# Tuning a minibinder against a BFN domain-containing protein

An aspartate in a loop is the landmark of this site, pairing its backbone with a strand of the binder. It belongs to our target, a BFN domain-containing protein from Ornithobacterium rhinotracheale.

Target sequence: MDLVKLSIRGISYSSANSEAYILILEEDETQKKIPIVIGNFEAQAIAMALEKDLSTPRPLTHDLFVTFIQRMNAKLKSVIIYKFHEGVFFSNLIFEKENGELFELDSRTSDAIALGLRVEAPIFAYQQVVQQAGVEFKIVEDEEVEEEESELDEIQDKIEQTIEEVIEEVANTPSPSDIRQKDMDEKTLAYSYKFIKETMDKLPFGNMSWGTFNNNDLEGLKNIAISHEDYEFAGMVVEELKRRENSK

Starting 68-residue minibinder: SIAAQLAFNTLLEQYRLDPGDEEAEEIFEELTENPERIVRLKTFGDFLVITYRDDDGEIQPLPLILRQ

A model of the two together, with the target as the first chain:
């Protein structure tokens, strides 16, 4: 039995059922499409894995399972879609133990894909599954989107830079006319103080990264905190300055 | 993309997204009702930056705090 490699093409809405989604797989060699009908929760789990730029504060179920596998020193080697019967796809998760022994777990195909994507495991199907479930159809996409993708990436970079500039404006950008004024101005420091305070109040233990502030900006934040009689905040800044000095 | 909309809905359901002020809250509420406007999601530290299309079709950012 020949295995063929599949890739995720995307997720689409079901025109026949507004509460269902269609996961589109694509055979790498032939570009044949394999549509898999999935529910909303299954689609969400897969979409979270497809969004590579997201990092969440606490693991969702599939992330937790990946963590468990890794803590057991095991590896998800591959996903194998081994059967298509009456509209249902059947999959195995192929694991390798630390000692090299392989074992299989049966899984819903949606869950297997969600796990496989998170660890970048290859997804395979038996050729007869692709023959039974595969379709030749053109997925309607807008034409060349390369220009739009480049434009969106540039806009996203500007957004991140704007946020950083509002918080960390002069961290790495010296004043044009005075090298001694390469530090953040008072307005930017005041905004950074407000923003950090709002963030610190919403995080249980002050899990804020200071890494984008230079030492002069940290001194400015300390002084602003003192001017608001916020000695706890000022103390946290002093502790960071000490940490940097000790790490040389 | 539909993946970005689904990821946004997952973040709404499983985490807390905090807008910074009343204007940001209004935009956030609009996006929850019109998730098709969402173009891109990216986390930056504890911040989620949503790139979306406004009523004029222009690309705009919405930074939020992403928390448990």
């Amino acid at each position: 039995m020949d295995l063929v490699k599949l890739s995720i093409r995307g997720i689409s809405y079901s025109s026949a059922n507004s509460e269902a989604y269609i996961l589109i797989l694509e055979e790498d060699e032939t570009q044949k499409k394999i549509p898999i009908v999935i529910g909303n929760f299954e689609a969400q789990a897969i979409a979270m894995a497809l969004e590579k730029d997201l990092s969440t504060p606490r693991p969702l179920t599939h992330d937790l399972f990946v963590t468990f596998i890794q803590r057991m020193n095991a590896k998800l080697k591959s996903v194998i879609i081994y059967k298509f019967h009456e509209g249902v796809f059947f999959s195995n998760l192929i694991f390798e133990k630390e000692n090299g022994e392989l074992f299989e777990l049966d899984s819903r195909t949606s869950d297997a894909i969600a796990l496989g994507l998170r660890v970048e495991a290859p997804i395979f199907a038996y050729q007869q599954v692709v023959q039974q479930a595969g379709v030749e159809f053109k997925i309607v996409e807008d034409e060349e989107v390369e220009e739009e993708e480049s434009e969106l990436d540039e806009i996203q970079d500007k957004i991140e830079q704007t946020i950083e500039e509002v918080i960390e404006e002069v961290a790495n950008t010296p004043s044009p006319s005075d090298i001694r004024q390469k530090d953040m101005d008072e307005k930017t420091l005041a905004y950074s103080y407000k923003f950090i305070k709002e963030t610190m109040d919403k995080l249980p233990f002050g899990n804020m990264s200071w890494g984008t502030f230079n030492n002069n900006d940290l001194e400015g934040l300390k002084n602003i905190a003192i001017s608001h009689e916020d000695y706890e905040f000022a103390g946290m800044v002093v502790e960071e300055l000490k940490r940097r000095e000790n790490s040389k | 993309s539909i993946a970005a909309q689904l990821a946004f809905n997952t973040l709404l359901e499983q985490y807390r997204l905090d807008p910074g002020d009343e204007e940001a809250e209004e935009i956030f509420e609009e996006l929850t009702e019109n998730p098709e406007r969402i173009v891109r999601l990216k986390t930056f530290g504890d911040f989620l930056v949503i790139t979306y299309r406004d009523d004029d079709g222009e690309i705009q950012p919405l930074p939020l705090i992403l928390r448990q």

All structures and outcomes here are computed, and none has been confirmed by experiment. Each variant is built on the baseline, the best design so far, and compared with it.

## D18A

The D18A variant is predicted to associate less readily than the starting design, which remains the baseline. The binder's Asp18, in strand 1, has no steady target contact, so the interface does not explain why the alanine version cannot be placed reliably.

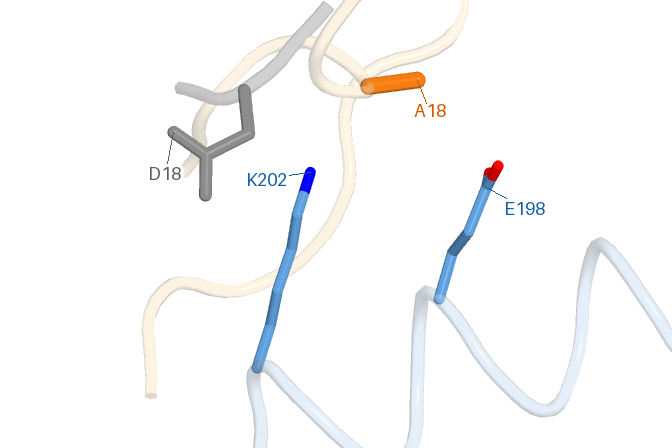
D18A overlaid on the earlier pose near target Glu198 and Lys202, with the old side chain gray, the new one orange and target residues blue. The close-ups each come from a single predicted structure, whose polar contacts are dashed; the discussion ignores those that don't recur across predictions.

## L6W, T10V and R67Y

Together, L6W, T10V and R67Y sharply decrease predicted affinity and are dropped. In binder helix 1, Leu6 nestles against target Ile11, Tyr21, Ala43 and Ala47, while Thr10 hydrogen-bonds to target Gln44. Arg67, in strand 4, only grazes target Pro57. Tryptophan may be too bulky, and valine lacks threonine's hydroxyl, but the variant's position is uncertain and no substitution can be singled out.

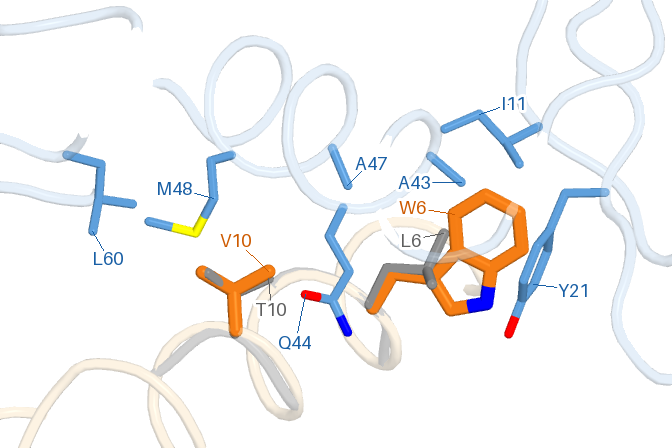
L6W and T10V on the earlier pose, with target Ile11, Tyr21, Gln44 and Met48.

## L11I, Y15L and V49T

Consider L11I, Y15L and V49T, which greatly worsen modelled binding and leave no dependable pose. The binder's loop residue Tyr15 hydrogen-bonds to target Thr56 and the Arg58 backbone while resting against Pro57 and Leu60. Leucine offers neither ring nor hydroxyl. That is a plausible cause, since binder Leu11 hardly reaches the target and Val49 has no consistent partner.

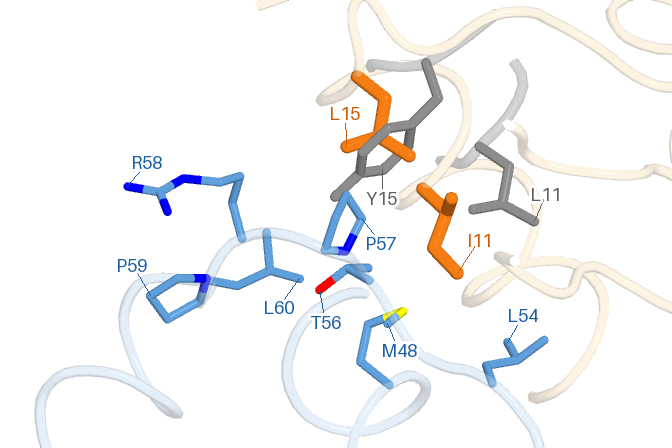
Y15L and L11I beside target Met48, Leu54, Thr56, Pro57 and Leu60.

## F44I

The F44I variant is expected to associate more readily and becomes the baseline. Phe44, in binder strand 2, makes no lasting contact, whereas isoleucine brushes target Met208, Ser209 and Thr212. Binder Ala3 also gains packing against target Ala47. The smaller side chain may help the binder settle, though such light contacts explain little.

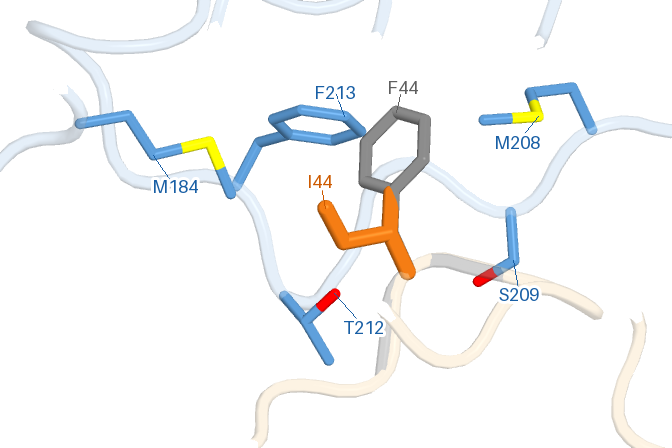
F44I in the new pose, near target Met208, Ser209 and Thr212.

## T43V

Within the binder, T43V steeply lowers predicted affinity. Thr43, in strand 2, pairs backbones with target Asp53, hydrogen-bonds to the main chain at Asp53 and Ser55, and touches Leu54. Valine has nearly the same shape yet yields no convincing complex, suggesting that the hydroxyl matters. Threonine stays.

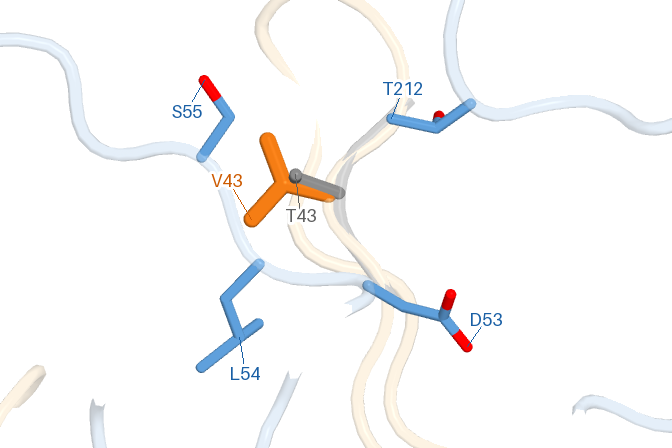
T43V on the earlier pose, with target Asp53, Leu54 and Ser55.

## A3T, E29Y and F47R

Take A3T, E29Y and F47R, which improve predicted binding and are all carried forward. In helix 1, Thr3 keeps alanine's contacts with target Ala47 and Leu50 and adds Glu51. Binder position 29, in helix 2, has no steady contact either way. In strand 3, Arg47 gives up phenylalanine's packing against target Phe195, Thr199, Leu203 and Met208.

The pose also shifts, parting binder Ala7 and Leu11 from target Glu51 and Leu54, respectively. These contacts do not clearly explain the gain, which belongs to the set.

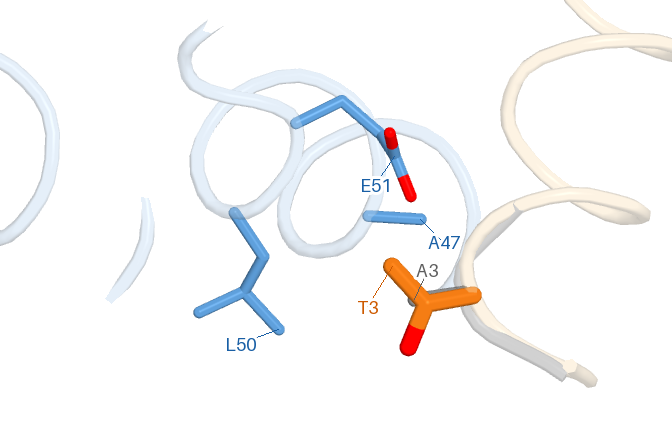
A3T against target Ala47, Leu50 and Glu51.

## T10K

The T10K variant is predicted to associate far less readily than the baseline. Binder Thr10 hydrogen-bonds to target Gln44 and lies against Met48. With lysine, no reliable arrangement emerges, perhaps because a long, charged chain fits poorly where a short, polar one sat.

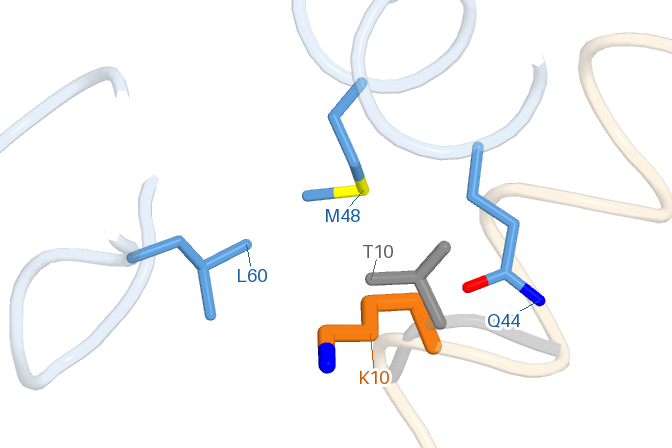
T10K on the earlier pose, with target Gln44, Met48 and Leu60.

## I2M

At the start of binder helix 1, I2M greatly decreases computed affinity. Isoleucine covers target strand residues Ile11, Ser12 and Tyr13, while the methionine version has no well-defined placement. Both are hydrophobic, so the branched shape may be what counts.

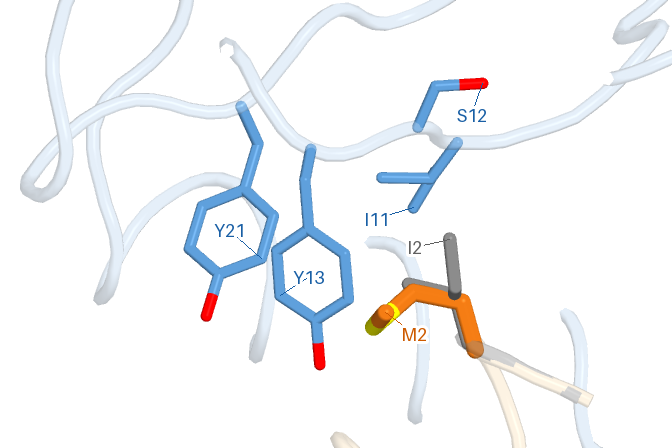
I2M on the earlier pose, with target Ile11, Ser12, Tyr13 and Tyr21.

## I2R, Y15F and K42I

Consider I2R, Y15F and K42I, which make predicted binding much worse and the pose uncertain. They put a charge beside target Ile11, remove the binder's tyrosine hydroxyl near target Thr56, and replace the lysine touching target Asp53. Any of these could contribute.

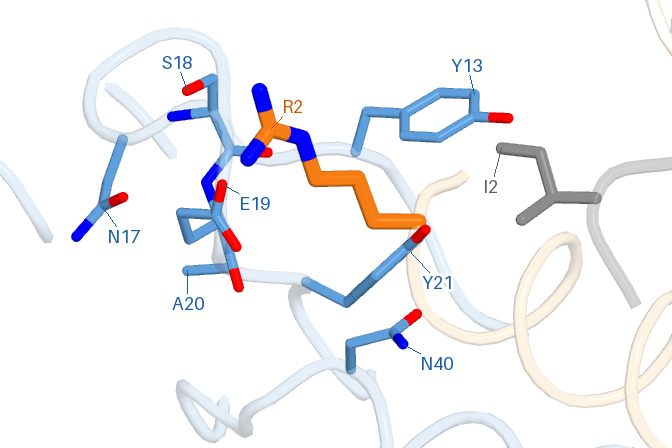
I2R on the earlier pose, near target Tyr13, Glu19 and Tyr21.

## E13G

The E13G variant is expected to associate much less readily. Binder Glu13 hydrogen-bonds to target Gln44, and glycine keeps no steady contact. Its flexibility may also loosen helix 1.

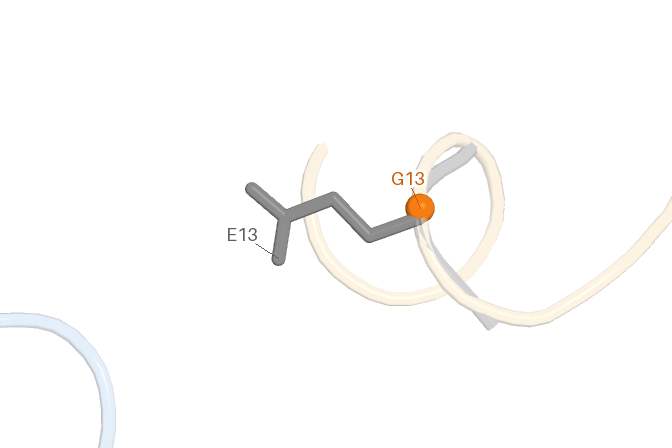
E13G, with the old binder laid onto the new pose.

## Q68R

At the binder's tail, Q68R sharply reduces predicted affinity. Gln68 rests against target Arg58, and the new arginine loses that contact, possibly through charge repulsion. The binder also moves, breaking its Glu13 hydrogen bond to target Gln44.

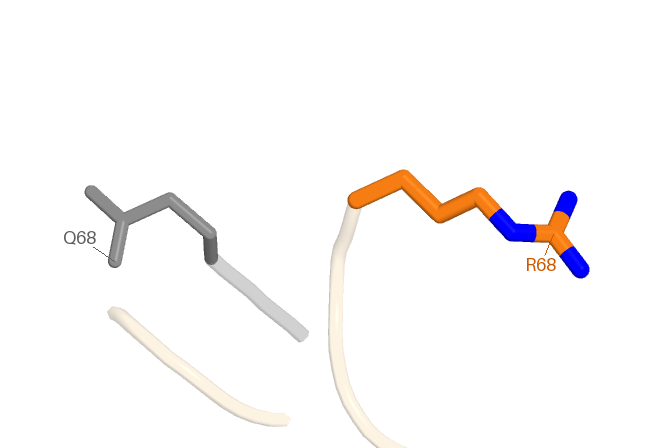
Q68R, with the old binder superimposed on the new pose.

## I2R, E13G and T43E

Take I2R, E13G and T43E, which severely worsen modelled binding and leave the placement unresolved. E13G is already costly alone. Arginine also replaces the isoleucine covering the target's strand, and glutamate brings negative charge toward target Asp53, but their separate effects are unknown.

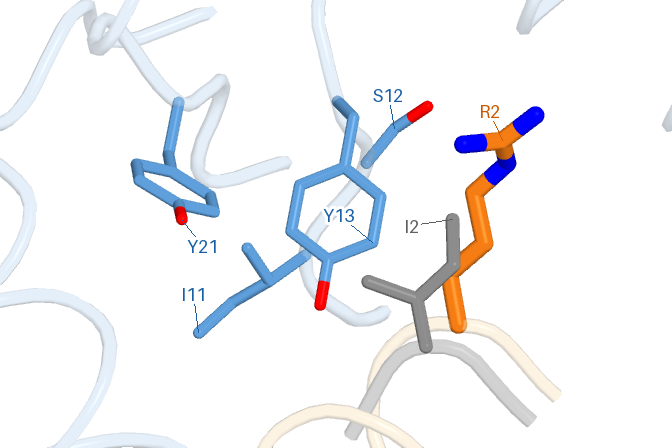
I2R with target Ile11, Ser12, Tyr13 and Tyr21.

## E13Q

The E13Q variant is predicted to associate about as readily as the baseline, which is retained. Glutamine preserves the hydrogen bond to target Gln44, while a shifted pose brings binder Ile44 against target Ile163. Set beside glycine, this suggests that hydrogen bonding matters more here than charge.

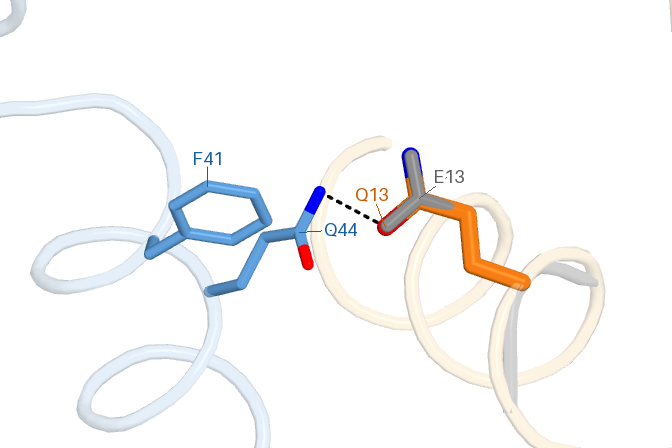
E13Q in the new pose, beside target Phe41 and Gln44.

## E13Y, L66A and Q68D

Within the binder, E13Y, L66A and Q68D greatly lower expected affinity. Tyr13 loses target Gln44 and Asp68 loses target Arg58, although Ala66 still touches target Pro57. As the pose changes, binder Tyr15 lets go of target Thr56, while binder Leu11 gains packing on target Met48 and Leu54. Neither charge tried at position 68 holds its contact, so charge alone seems an incomplete explanation.

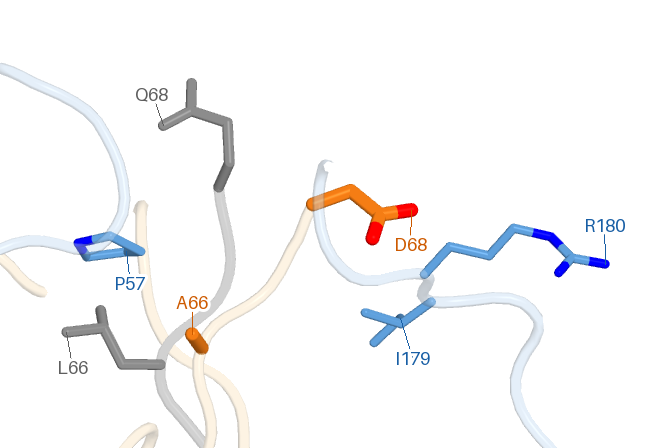
L66A and Q68D in the new pose, with target Pro57, Ile179 and Arg180.

## Q14N

Consider Q14N, which leaves predicted binding about the same and is not kept. The shorter amide in helix 1 still reaches target Leu60, and a shift adds packing between binder Thr10 and target Gln44. Either length seems acceptable.

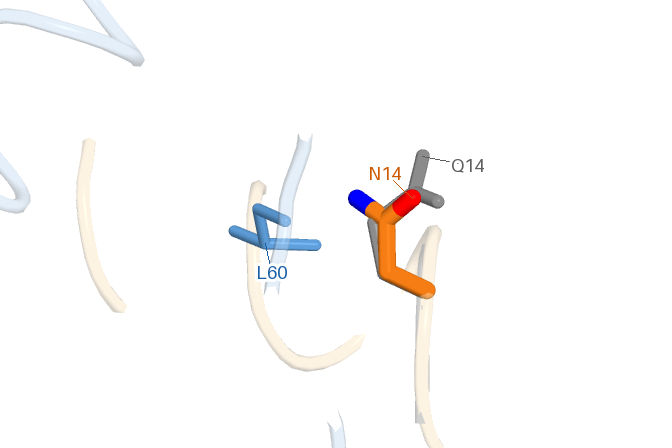
Q14N beside target Leu60.

## K42F

The K42F variant is predicted to associate more readily and becomes the baseline. Lys42, in binder strand 2, packs only against target Asp53. Phenylalanine keeps that contact and adds Met184, Thr188 and Thr212, so its broad ring appears to bridge separate stretches of the target. Elsewhere, binder Ile2 and Ala7 gain contact with target Tyr21 and Glu51, respectively, and binder Arg40 hydrogen-bonds to the target's Thr212 backbone.

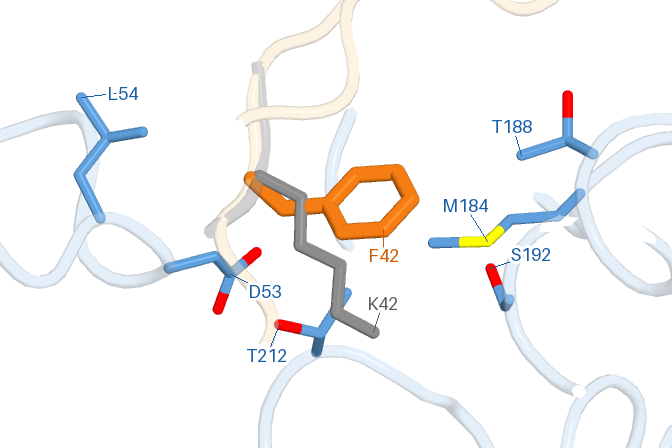
K42F in the new pose, among target Asp53, Met184, Thr188 and Thr212.

## F42I

At the same binder position, F42I decreases computed affinity. Of the ring's target partners, isoleucine retains only Met184. The recent gains at binder Ile2, Ala7 and Arg40 disappear, and new contacts at Leu11, Thr43 and Leu66 apparently do not compensate. Hydrophobicity without the ring's reach seems insufficient, and phenylalanine stays.

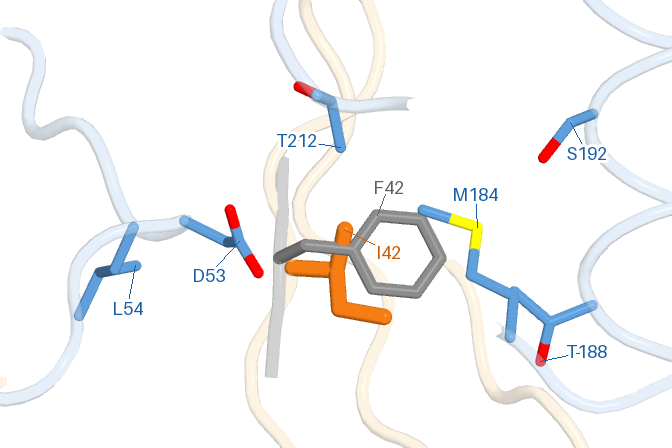
F42I among target Asp53, Met184, Thr188 and Thr212.

## L6F, R40I and L66K

Take L6F, R40I and L66K, which greatly worsen predicted binding and give no trustworthy pose. Arg40, in binder strand 2, forms a salt bridge with target Asp53 and hydrogen-bonds to the backbone of Arg180, Lys182 and Thr212. An isoleucine side chain can do neither. Phe6 may also crowd its patch, and Lys66 puts charge beside target Pro57, so the cause remains open.

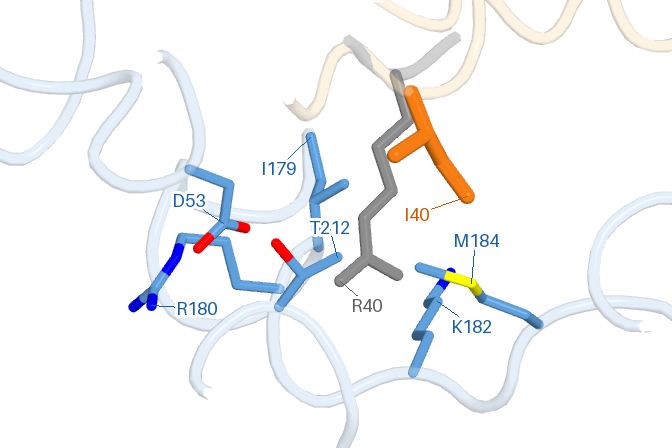
R40I on the earlier pose, with target Asp53, Arg180, Lys182 and Thr212.

## The resulting design

The best design combines A3T, E29Y, K42F, F44I and F47R. It is predicted to bind far better than the start, with a confidently modelled interface.

Final sequence: SITAQLAFNTLLEQYRLDPGDEEAEEIFYELTENPERIVRLFTIGDRLVITYRDDDGEIQPLPLILRQ

In this complex, binder Ile44 lies against target Ser192, Phe195 and Ile196. Binder Arg47 now touches target Phe195 and forms a salt bridge with Glu198, while binder Pro61 and Pro63 rest on the same target helix around Tyr191.

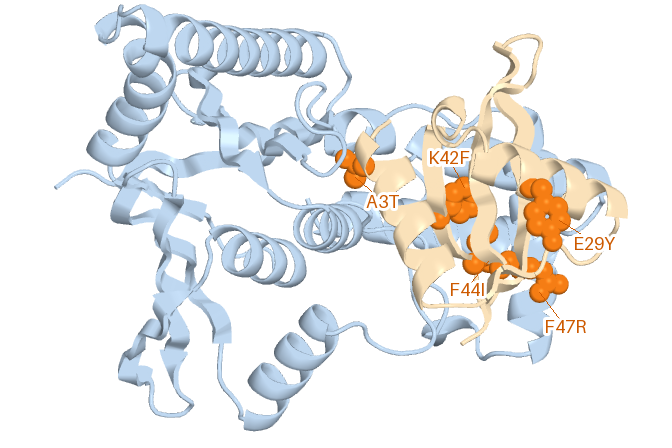
The whole final complex, with the target pale blue, the binder pale orange and side chains that differ from the start as orange spheres.

## What this target wants

Along binder helix 1, the predictions favor branched hydrophobic residues, Ile2 and Leu6, against target Ile11 and Tyr21. They also favor hydrogen-bond partners for target Gln44: threonine at 10, and glutamate or glutamine at 13. Binder Tyr15 and Gln68 suit the target loop around Pro57.

On binder strand 2, the preferred arrangement around target Asp53 is an aromatic ring at 42 and threonine's hydroxyl at 43, followed by isoleucine at 44. Binder Arg40 looks worth keeping too, although it, Leu6 and Tyr15 are changed only in combinations.

The predictions argue against methionine at binder position 2, lysine at 10, glycine at 13, valine at 43 and arginine at 68. They also disfavor alanine at 18, so a position without target contacts is not necessarily free to change.